The target is an HMA domain-containing protein from Flavobacteriaceae.

Target sequence: MEQLQTITFGVQGNCGMCKSTIEKSVNSVNGVSNSVWESEKKEIEISFNASKTNETAIHNAIAASGYRTDIVPENEEAYKNLPGCCKYTK

Starting nanobody, numbered sequentially along the chain: EVQLVESGGGLVQAGGSLRLSCAASGFTSSIYITTWYRQAPGKEREWVAAIDSNGSPIYADSVKGRFTISRDNSKNTVYLQMNSLKPEDTAVYYCNVAILDESGRYKIYWGQGTQVTVSS

Backbone model:
Amino acid sequence: MEQLQTITFGVQGNCGMCKSTIEKSVNSVNGVSNSVWESEKKEIEISFNASKTNETAIHNAIAASGYRTDIVPENEEAYKNLPGCCKYTK
Amino acid sequence: EVQLVESGGGLVQAGGSLRLSCAASGFTSSIYITTWYRQAPGKEREWVAAIDSNGSPIYADSVKGRFTISRDNSKNTVYLQMNSLKPEDTAVYYCNVAILDESGRYKIYWGQGTQVTVSS
């Protein structure tokens, strides 16, 4: 059974490398069909199957890659390991 | 009108336990995230734990294994069970609710805070 939903929320990031990492992290979550992060708005739009995943799993995946969301702060070790150009102002 | 009422704070000796409650009302969305933060005097606000409408939790490393976040859908209430409390856990604890609106974006509502004091 599919329960498709679309959500949009803020994700910190600076550049195209950030975009690639953020989107790859989200797209790796089982149940996510698509994600697009916009660098100007610092927002991500995600389409996912709510029967396969949930909001906190998606937020946690982004945070684990080192990027802060509106809801969940970045994993500190992952943030420290980001390339210098990706280290957004905390 | 969205309203949040926090309760359960107090004074407890180190090693003790407290359960905080965040009771929410006044919204119709079935999709929302409840988050606990804490702020000690002179420090920045610290994220503690969050839980979504499905009951899926996440925790800050500093509290993992000691704190449990849970929800009771029949009461629209989220709990933070705090065990093995330490003086470093002393802070004002705040809850917020991020409620999904019809555009697919979160609107965030905050509670007033409840004081937790852990004495040695």
């Amino acid at each position: 059974m599919e329960q498709l939903q679309t959500i949009t929320f803020g994700v910190q990031g600076n550049c195209g490398m950030c975009k690639s990492t953020i989107e790859k992290s989200v797209n790796s979550v089982n149940g996510v069909s698509n994600s697009v992060w916009e660098s100007e708005k610092k927002e991500i739009e995600i389409s996912f199957n709510a029967s396969k995943t949930n909001e906190t799993a998606i937020h946690n995946a982004i945070a684990a890659s080192g990027y802060r969301t509106d809801i969940v702060p970045e994993n500190e070790e992952a943030y420290k390991n980001l390339p210098g150009c990706c280290k957004y102002t905390k | 009108e969205v309203q949040l009422v926090e309760s359960g704070g107090g004074l407890v000796q180190a090693g003790g336990s407290l359960r905080l409650s965040c009771a929410a009302s006044g919204f119709t969305s079935s999709i929302y995230i409840t988050t606990w933060y804490r702020q000690a005097p002179g420090k920045e606000r610290e994220w503690v734990a969050a839980i979504d409408s499905n009951g899926s939790p996440i925790y800050a490393d500093s509290v993992k294994g000691r704190f449990t976040i849970s929800r009771d859908n029949s009461k629209n209430t989220v709990y933070l069970q705090m065990n093995s409390l330490k003086p470093e856990d002393t802070a004002v604890y705040y809850c917020n609710v991020a409620i999904l609106d019809e555009s697919g974006r979160y609107k965030i509502y905050w509670g007033q805070g409840t004081q937790v004091t852990v004495s040695s």

Nothing here is measured experimentally, and all structures and effects on binding are computational predictions.

The first mutant combines Ile33 to Asn in CDR1 with Ile51 to Gln in CDR2, and is strongly disfavored by the calculation. In the parent, Ile33 packs against target Glu55 and Ile71, while Ile51 only grazes target Thr56. The mutant has no reliable pose. Losing the nonpolar surface of Ile33 is a plausible cause, but the mutations are not tested separately.

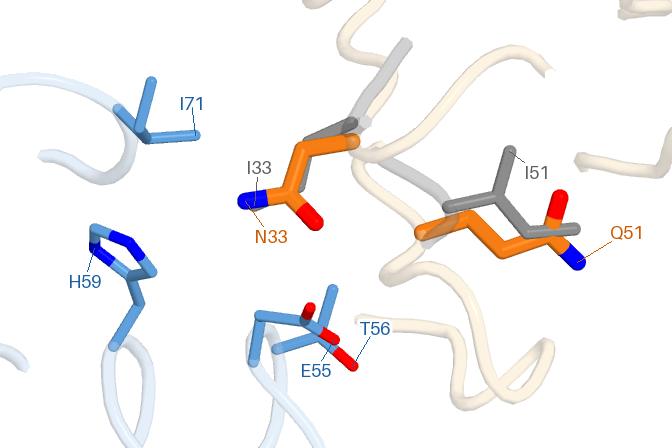
Ile33 to Asn and Ile51 to Gln, laid onto the parent's pose near target Glu55, Thr56 and Ile71, with old side chains gray, new ones orange and target residues blue. Dashes in these pictures mark polar contacts in a single prediction; the text follows the consensus of the predictions, so the two can differ.

With Ser56 to Ala and Ile58 to Tyr, both in CDR2, computed binding goes down sharply. The backbone of Ser56 hydrogen bonds to target Thr56, and Ile58 rests on target Thr56, Asn60 and Val72. No dependable pose emerges for the mutant. Alanine keeps the backbone, so the bulky tyrosine is a suspect, though the missing serine hydroxyl may also matter.

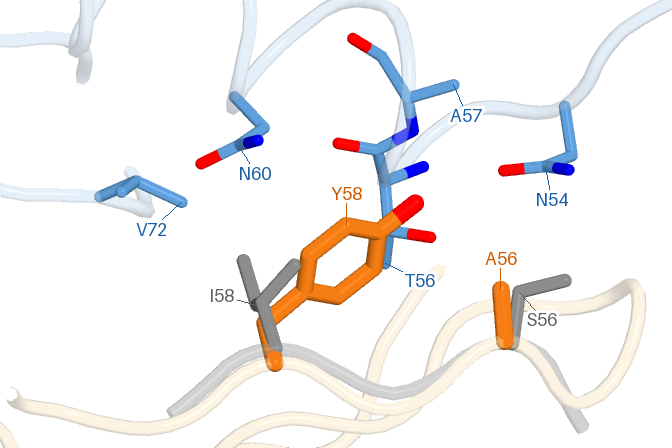
Ser56 to Ala and Ile58 to Tyr, laid onto the parent's pose near target Thr56, Asn60 and Val72.

Changing Asn54 to Ser in CDR2 is expected to help. Either side chain only brushes the target's own Asn54, and the gains appear nearby: binder Asp52 adds a hydrogen bond to the backbone of target Glu55, and binder Ser56 adds one to target Thr56. The smaller residue may let the loop settle against this helix. This mutant becomes the parent.

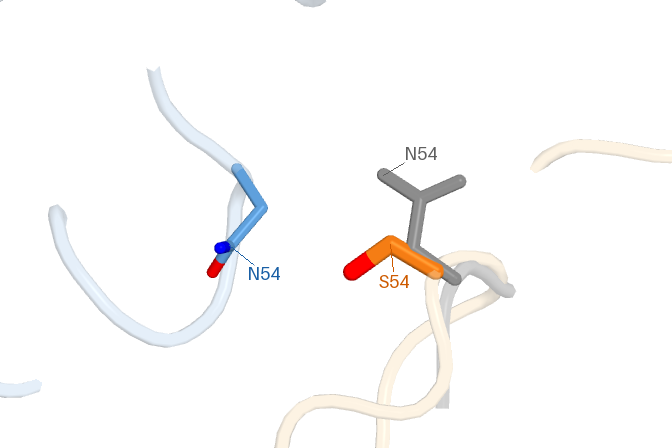
Binder Asn54 to Ser, beside target Asn54.

Ser54 to Ala together with Ile58 to Val is expected to hurt badly. Ser54 scarcely meets the target, whereas Ile58 lies against target Thr56, Asn60 and Val72, and the mutant cannot be placed with confidence. Valine may be too short to cover that patch, or the serine hydroxyl may support the shape of CDR2. Ser54 and Ile58 are retained.

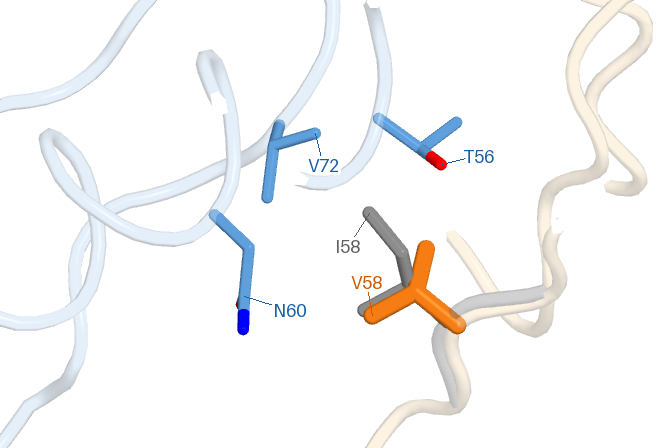
Ile58 to Val, laid onto the parent's pose near target Thr56, Asn60 and Val72.

For Asp52 to Tyr in CDR2, computed binding goes down steeply. Asp52 nestles against target Asn54 and Thr56, hydrogen bonding to the backbone of Glu55 and to both backbone and side chain of Thr56. The tyrosine mutant has no convincing pose. A short carboxylate is well suited to the exposed amide groups at the start of a helix, and an aromatic ring probably cannot reproduce that fit.

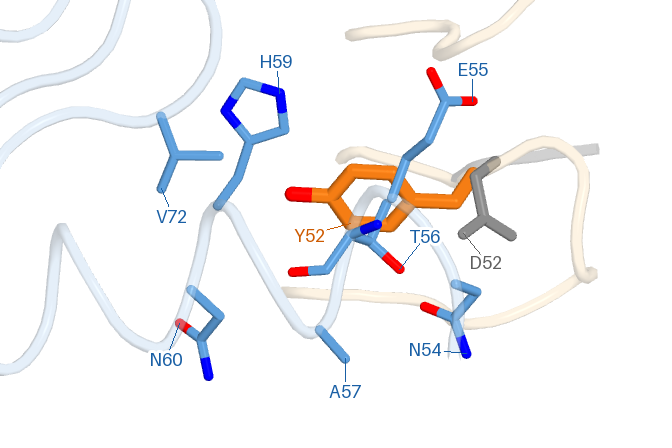
Asp52 to Tyr, laid onto the parent's pose near target Asn54, Glu55 and Thr56.

Ile31 to Thr, in CDR1, is disfavored by the calculation. Ile31 makes only glancing contact with target Gln5 and Glu55. In the mutant the nanobody shifts, and Thr31 just reaches target Lys24. Such light contacts do not explain the loss.

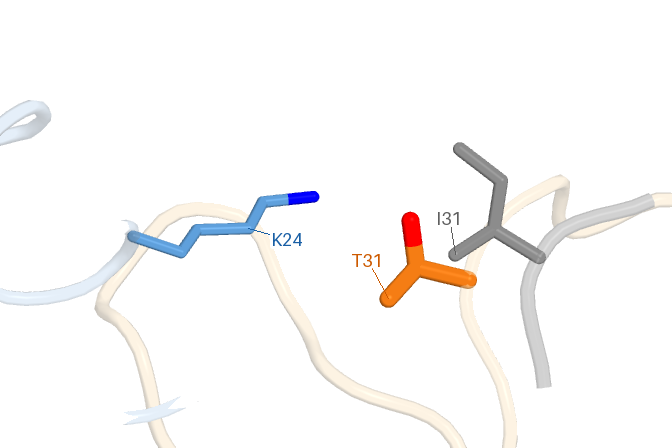
Ile31 to Thr near target Lys24, with the parent laid onto the new pose.

Replacing Ala98 with Ile in CDR3 is expected to hurt considerably. Alanine sits just within reach of target Ile71, and with isoleucine no credible pose is found. Although a nonpolar side chain would suit Ile71 chemically, there may be no room for a branched one here.

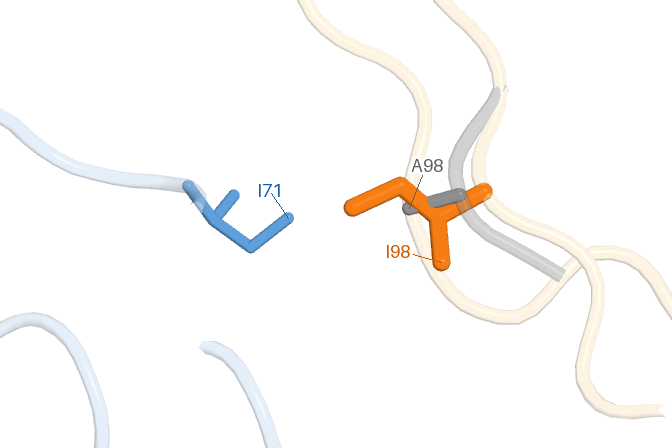
Ala98 to Ile, laid onto the parent's pose near target Ile71.

When Tyr106 in CDR3 becomes Met, computed binding goes down by a large margin. The tyrosine packs against target Phe9, Glu55 and Ile71 and hydrogen bonds to Glu55 and His59. Methionine merely skims target Thr21 and Leu82 in a shifted pose, which also costs binder Trp47 and Ser56 their hydrogen bonds to the target's Ile71 backbone and Thr56, respectively. A flat ring with a polar tip appears to anchor this site in a way that a flexible thioether cannot.

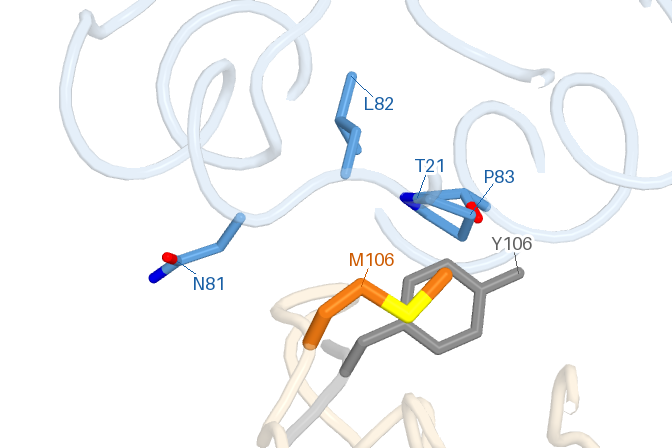
Tyr106 to Met near target Thr21 and Leu82, with the parent laid onto the new pose.

Asp52 to Ala is strongly disfavored by the calculation. It removes the carboxylate that engages target Glu55 and Thr56, and leaves no trustworthy pose. Since a small replacement fares as poorly as tyrosine, crowding alone cannot account for both results, and the aspartate's hydrogen bonds probably matter.

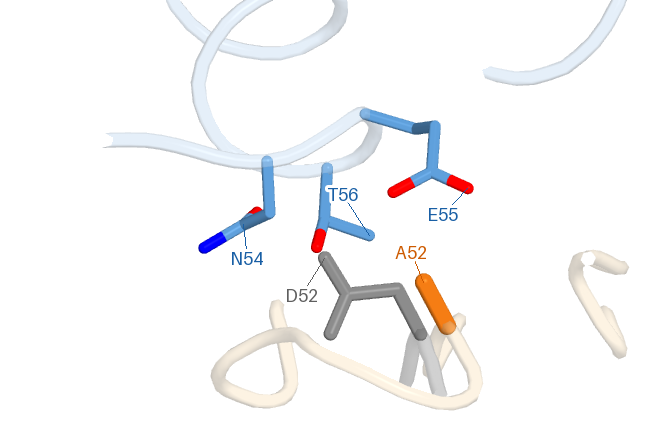
Asp52 to Ala, with target Asn54, Glu55 and Thr56.

Pairing Tyr32 to His in CDR1 with Gly104 to Val in CDR3 makes computed binding go up. Where Tyr32 hardly reaches target Glu55, histidine packs against it and forms a hydrogen bond. Val104 keeps glycine's backbone hydrogen bond with target Thr8, and binder Tyr106 gains packing on target His59. Valine favors an extended backbone and may steady the pairing with the target strand, but neither mutation can be credited alone. Both are carried into the new parent.

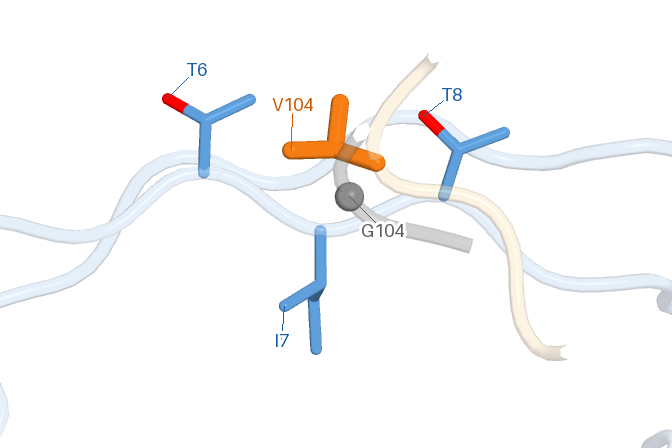
Gly104 to Val, beside target Thr6, Ile7 and Thr8.

With His32 to Asn, computed binding is essentially unchanged. The packing and hydrogen bond to target Glu55 disappear, and asparagine finds no stable partner. This suggests that the histidine contact is dispensable, although the mutant adopts a different pose, which clouds the comparison. The parent keeps His32.

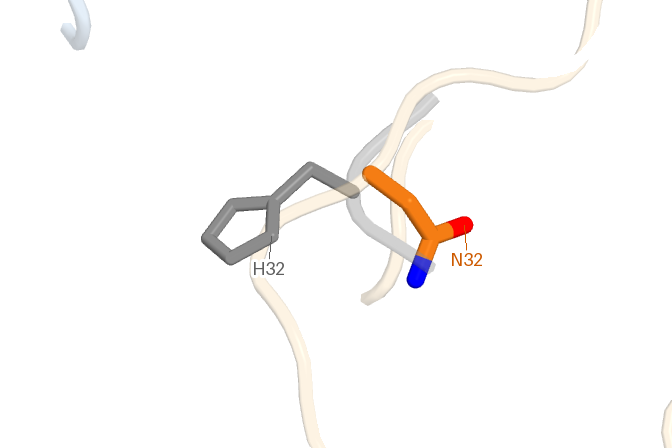
His32 to Asn, with the parent laid onto the new pose and no target residue close enough to be drawn.

Ile108 to Tyr, in CDR3, is favored by the calculation. Isoleucine is only marginally in touch with target Ile71, but tyrosine packs against target Asp70 and Ile71 and hydrogen bonds to Asp70. Binder Thr35 now packs on Ile71 too, Tyr106 gains target Ile7, and framework Tyr37 takes over from Trp47 in bonding to the Ile71 backbone. A ring bearing a hydroxyl seems well matched to adjacent nonpolar and acidic residues. This mutant becomes the parent.

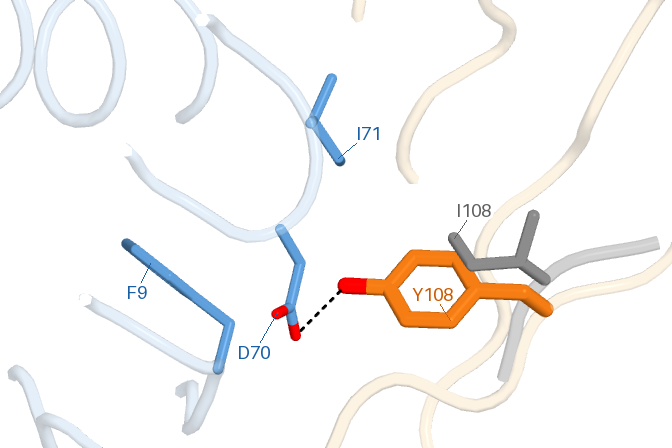
Ile108 to Tyr, with target Phe9, Asp70 and Ile71.

The CDR2 mutations Ala50 to Leu and Ser56 to Tyr are together expected to hurt greatly. Ala50 lightly touches target Thr56, and Leu50 does no more with target Ile71 and Val72. Tyr56 packs on target Thr56 but gives up serine's hydrogen bonds to that residue and to target Asn54. Binder Thr35 and Tyr37 lose their hold on Ile71, while Trp47 regains its backbone bond there but leaves Val72. Added bulk at either position may disturb the fit.

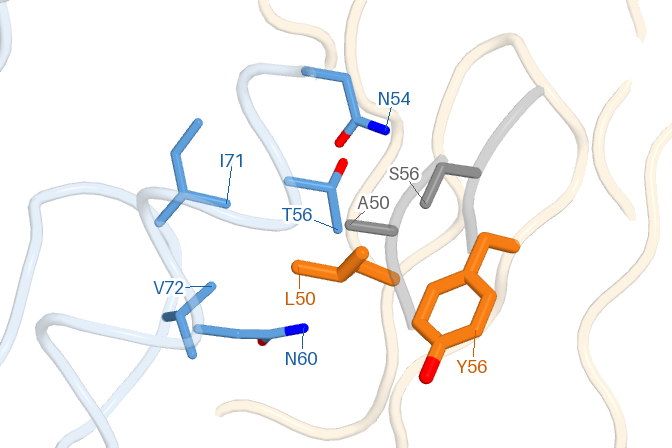
Ala50 to Leu and Ser56 to Tyr, with target Asn54, Thr56, Ile71 and Val72.

For Ile33 to His combined with Asp52 to Gln, computed binding goes down drastically. The mutations alter both the packing on target Glu55 and Ile71 and the hydrogen bonding at target Glu55 and Thr56, and the pose becomes indeterminate. Glutamine is longer than aspartate and uncharged, so the result fits the other Asp52 replacements, though histidine may contribute.

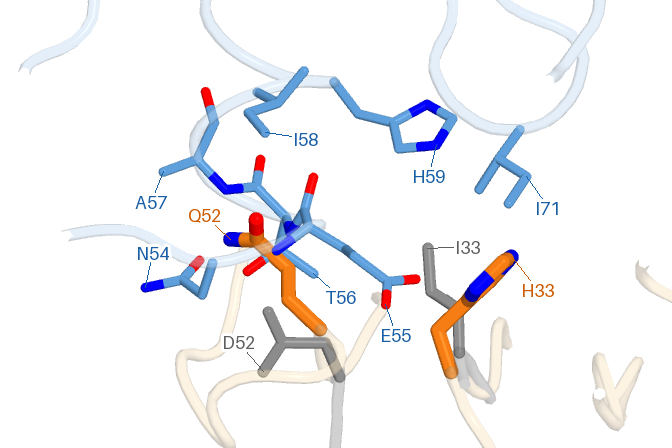
Ile33 to His and Asp52 to Gln, laid onto the parent's pose near target Glu55, Thr56 and Ile71.

Leu100 to Phe, in CDR3, is heavily disfavored by the calculation. Both side chains pack on target Ile7, but the mutant loses the backbone hydrogen bond between binder Tyr106 and target Thr8. The larger, rigid ring may push CDR3 out of alignment with the strand.

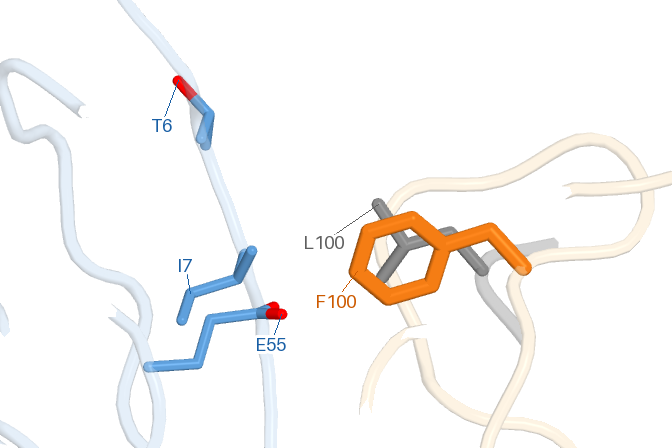
Leu100 to Phe, with target Thr6, Ile7 and Glu55.

Lengthening Val104 to Leu is expected to hurt. Both residues pack on target Thr6 and keep the backbone bond with Thr8, so the local contacts do not explain the result. Elsewhere, binder His32 loses target Glu55, Thr35 loses target Ile71, and Asp52 approaches the like charge of Glu55. New contacts from binder Trp47 to the Ile71 backbone and from Ile58 to target Val72 apparently do not compensate.

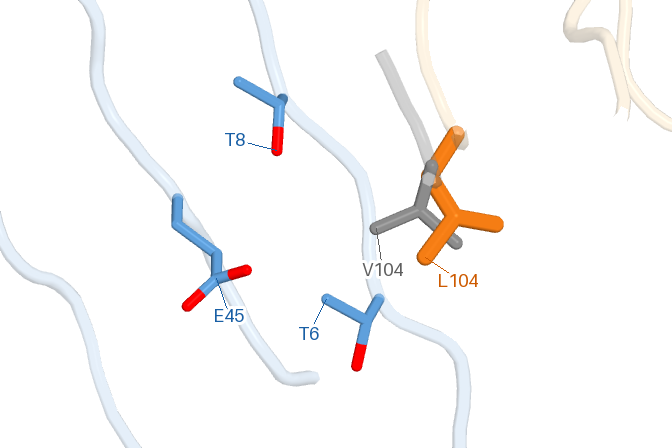
Val104 to Leu, with target Thr6, Thr8 and Glu45.

With Thr35 to Ile in CDR1 and Leu100 to Arg, computed binding goes down markedly. Ile35 still packs on target Ile71. Arg100 retains target Ile7 and adds a hydrogen bond to Gln5 and a salt bridge with Glu55. However, the bond to the Ile71 backbone passes from binder Tyr37 back to Trp47, Ser56 loses its bond to target Asn54, and Arg105 no longer packs on target Glu43. The new polar contacts do not offset the overall cost, which could come from either mutation.

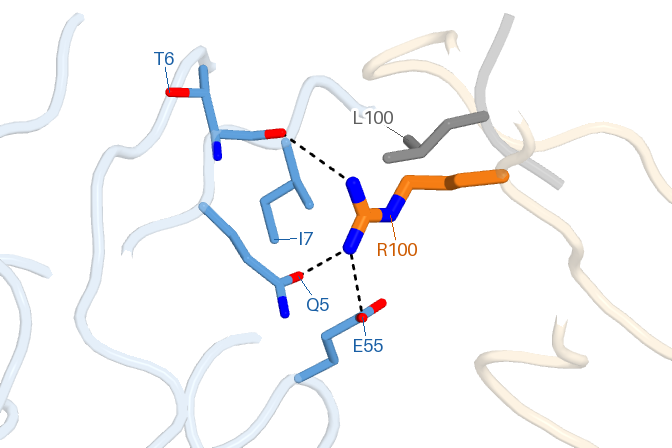
Leu100 to Arg, with target Gln5, Thr6, Ile7 and Glu55.

Leu100 to Glu is disfavored by the calculation. Glutamate abandons target Ile7 and only grazes Thr6. Binder Val104 loses its packing on Thr6, and Tyr106 loses its backbone bond with target Thr8. Taken with the phenylalanine mutant, this suggests that leucine's shape and nonpolar character both help hold CDR3 along the strand.

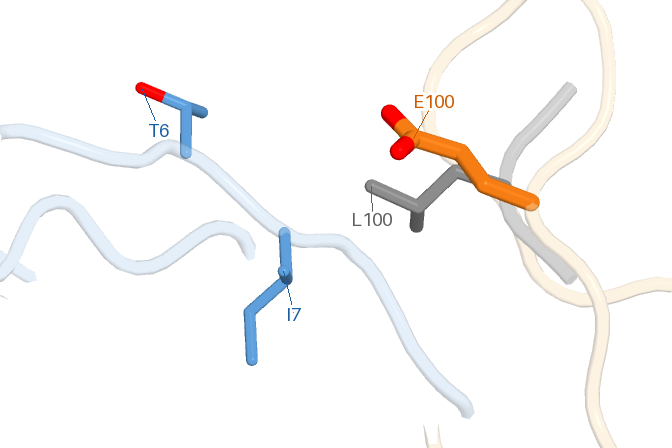
Leu100 to Glu, with target Thr6 and Ile7.

The best design overall carries Tyr32 to His, Asn54 to Ser, Gly104 to Val and Ile108 to Tyr. Its computed binding is far better than that of the starting nanobody, and its interface is predicted with confidence.

Final sequence: EVQLVESGGGLVQAGGSLRLSCAASGFTSSIHITTWYRQAPGKEREWVAAIDSSGSPIYADSVKGRFTISRDNSKNTVYLQMNSLKPEDTAVYYCNVAILDESVRYKYYWGQGTQVTVSS

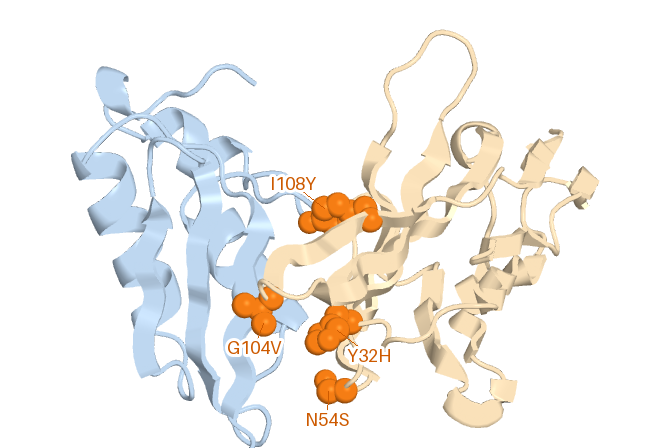
The final complex, with the target pale blue, the binder pale orange and side chains that differ from the start shown as orange spheres.

The predictions favor a binder that joins the target's strand, helix and loop surfaces. Along the strand, CDR3 pairs its backbone with target Thr8 through Val104 and Tyr106, places Leu100 on target Ile7, and forms a salt bridge from Arg105 to target Glu43. Valine is preferred to leucine at binder position 104, and Tyr106 supplies a ring for target Ile7, Phe9 and Ile71 along with a hydrogen bond to Glu55. At the start of the helix, target Asn54 to Thr56 suit short polar side chains, most clearly binder Asp52, accompanied by Ser54 and Ser56. The target loop from Asp70 to Pro73 suits tyrosine at binder position 108, supported by Ile33, Thr35, Tyr37 and Trp47.

The calculations argue against replacing binder Ile31, Asp52 or Tyr106 with the residues tried, putting a branched side chain at position 98, or putting a ring or a charge at position 100. Keeping binder Ile33 and Ile58 is also prudent, although that evidence comes only from double mutants. Throughout, an added contact is predicted to be of little use if it comes at the cost of the strand pairing or the hydrogen bonds at the start of the helix.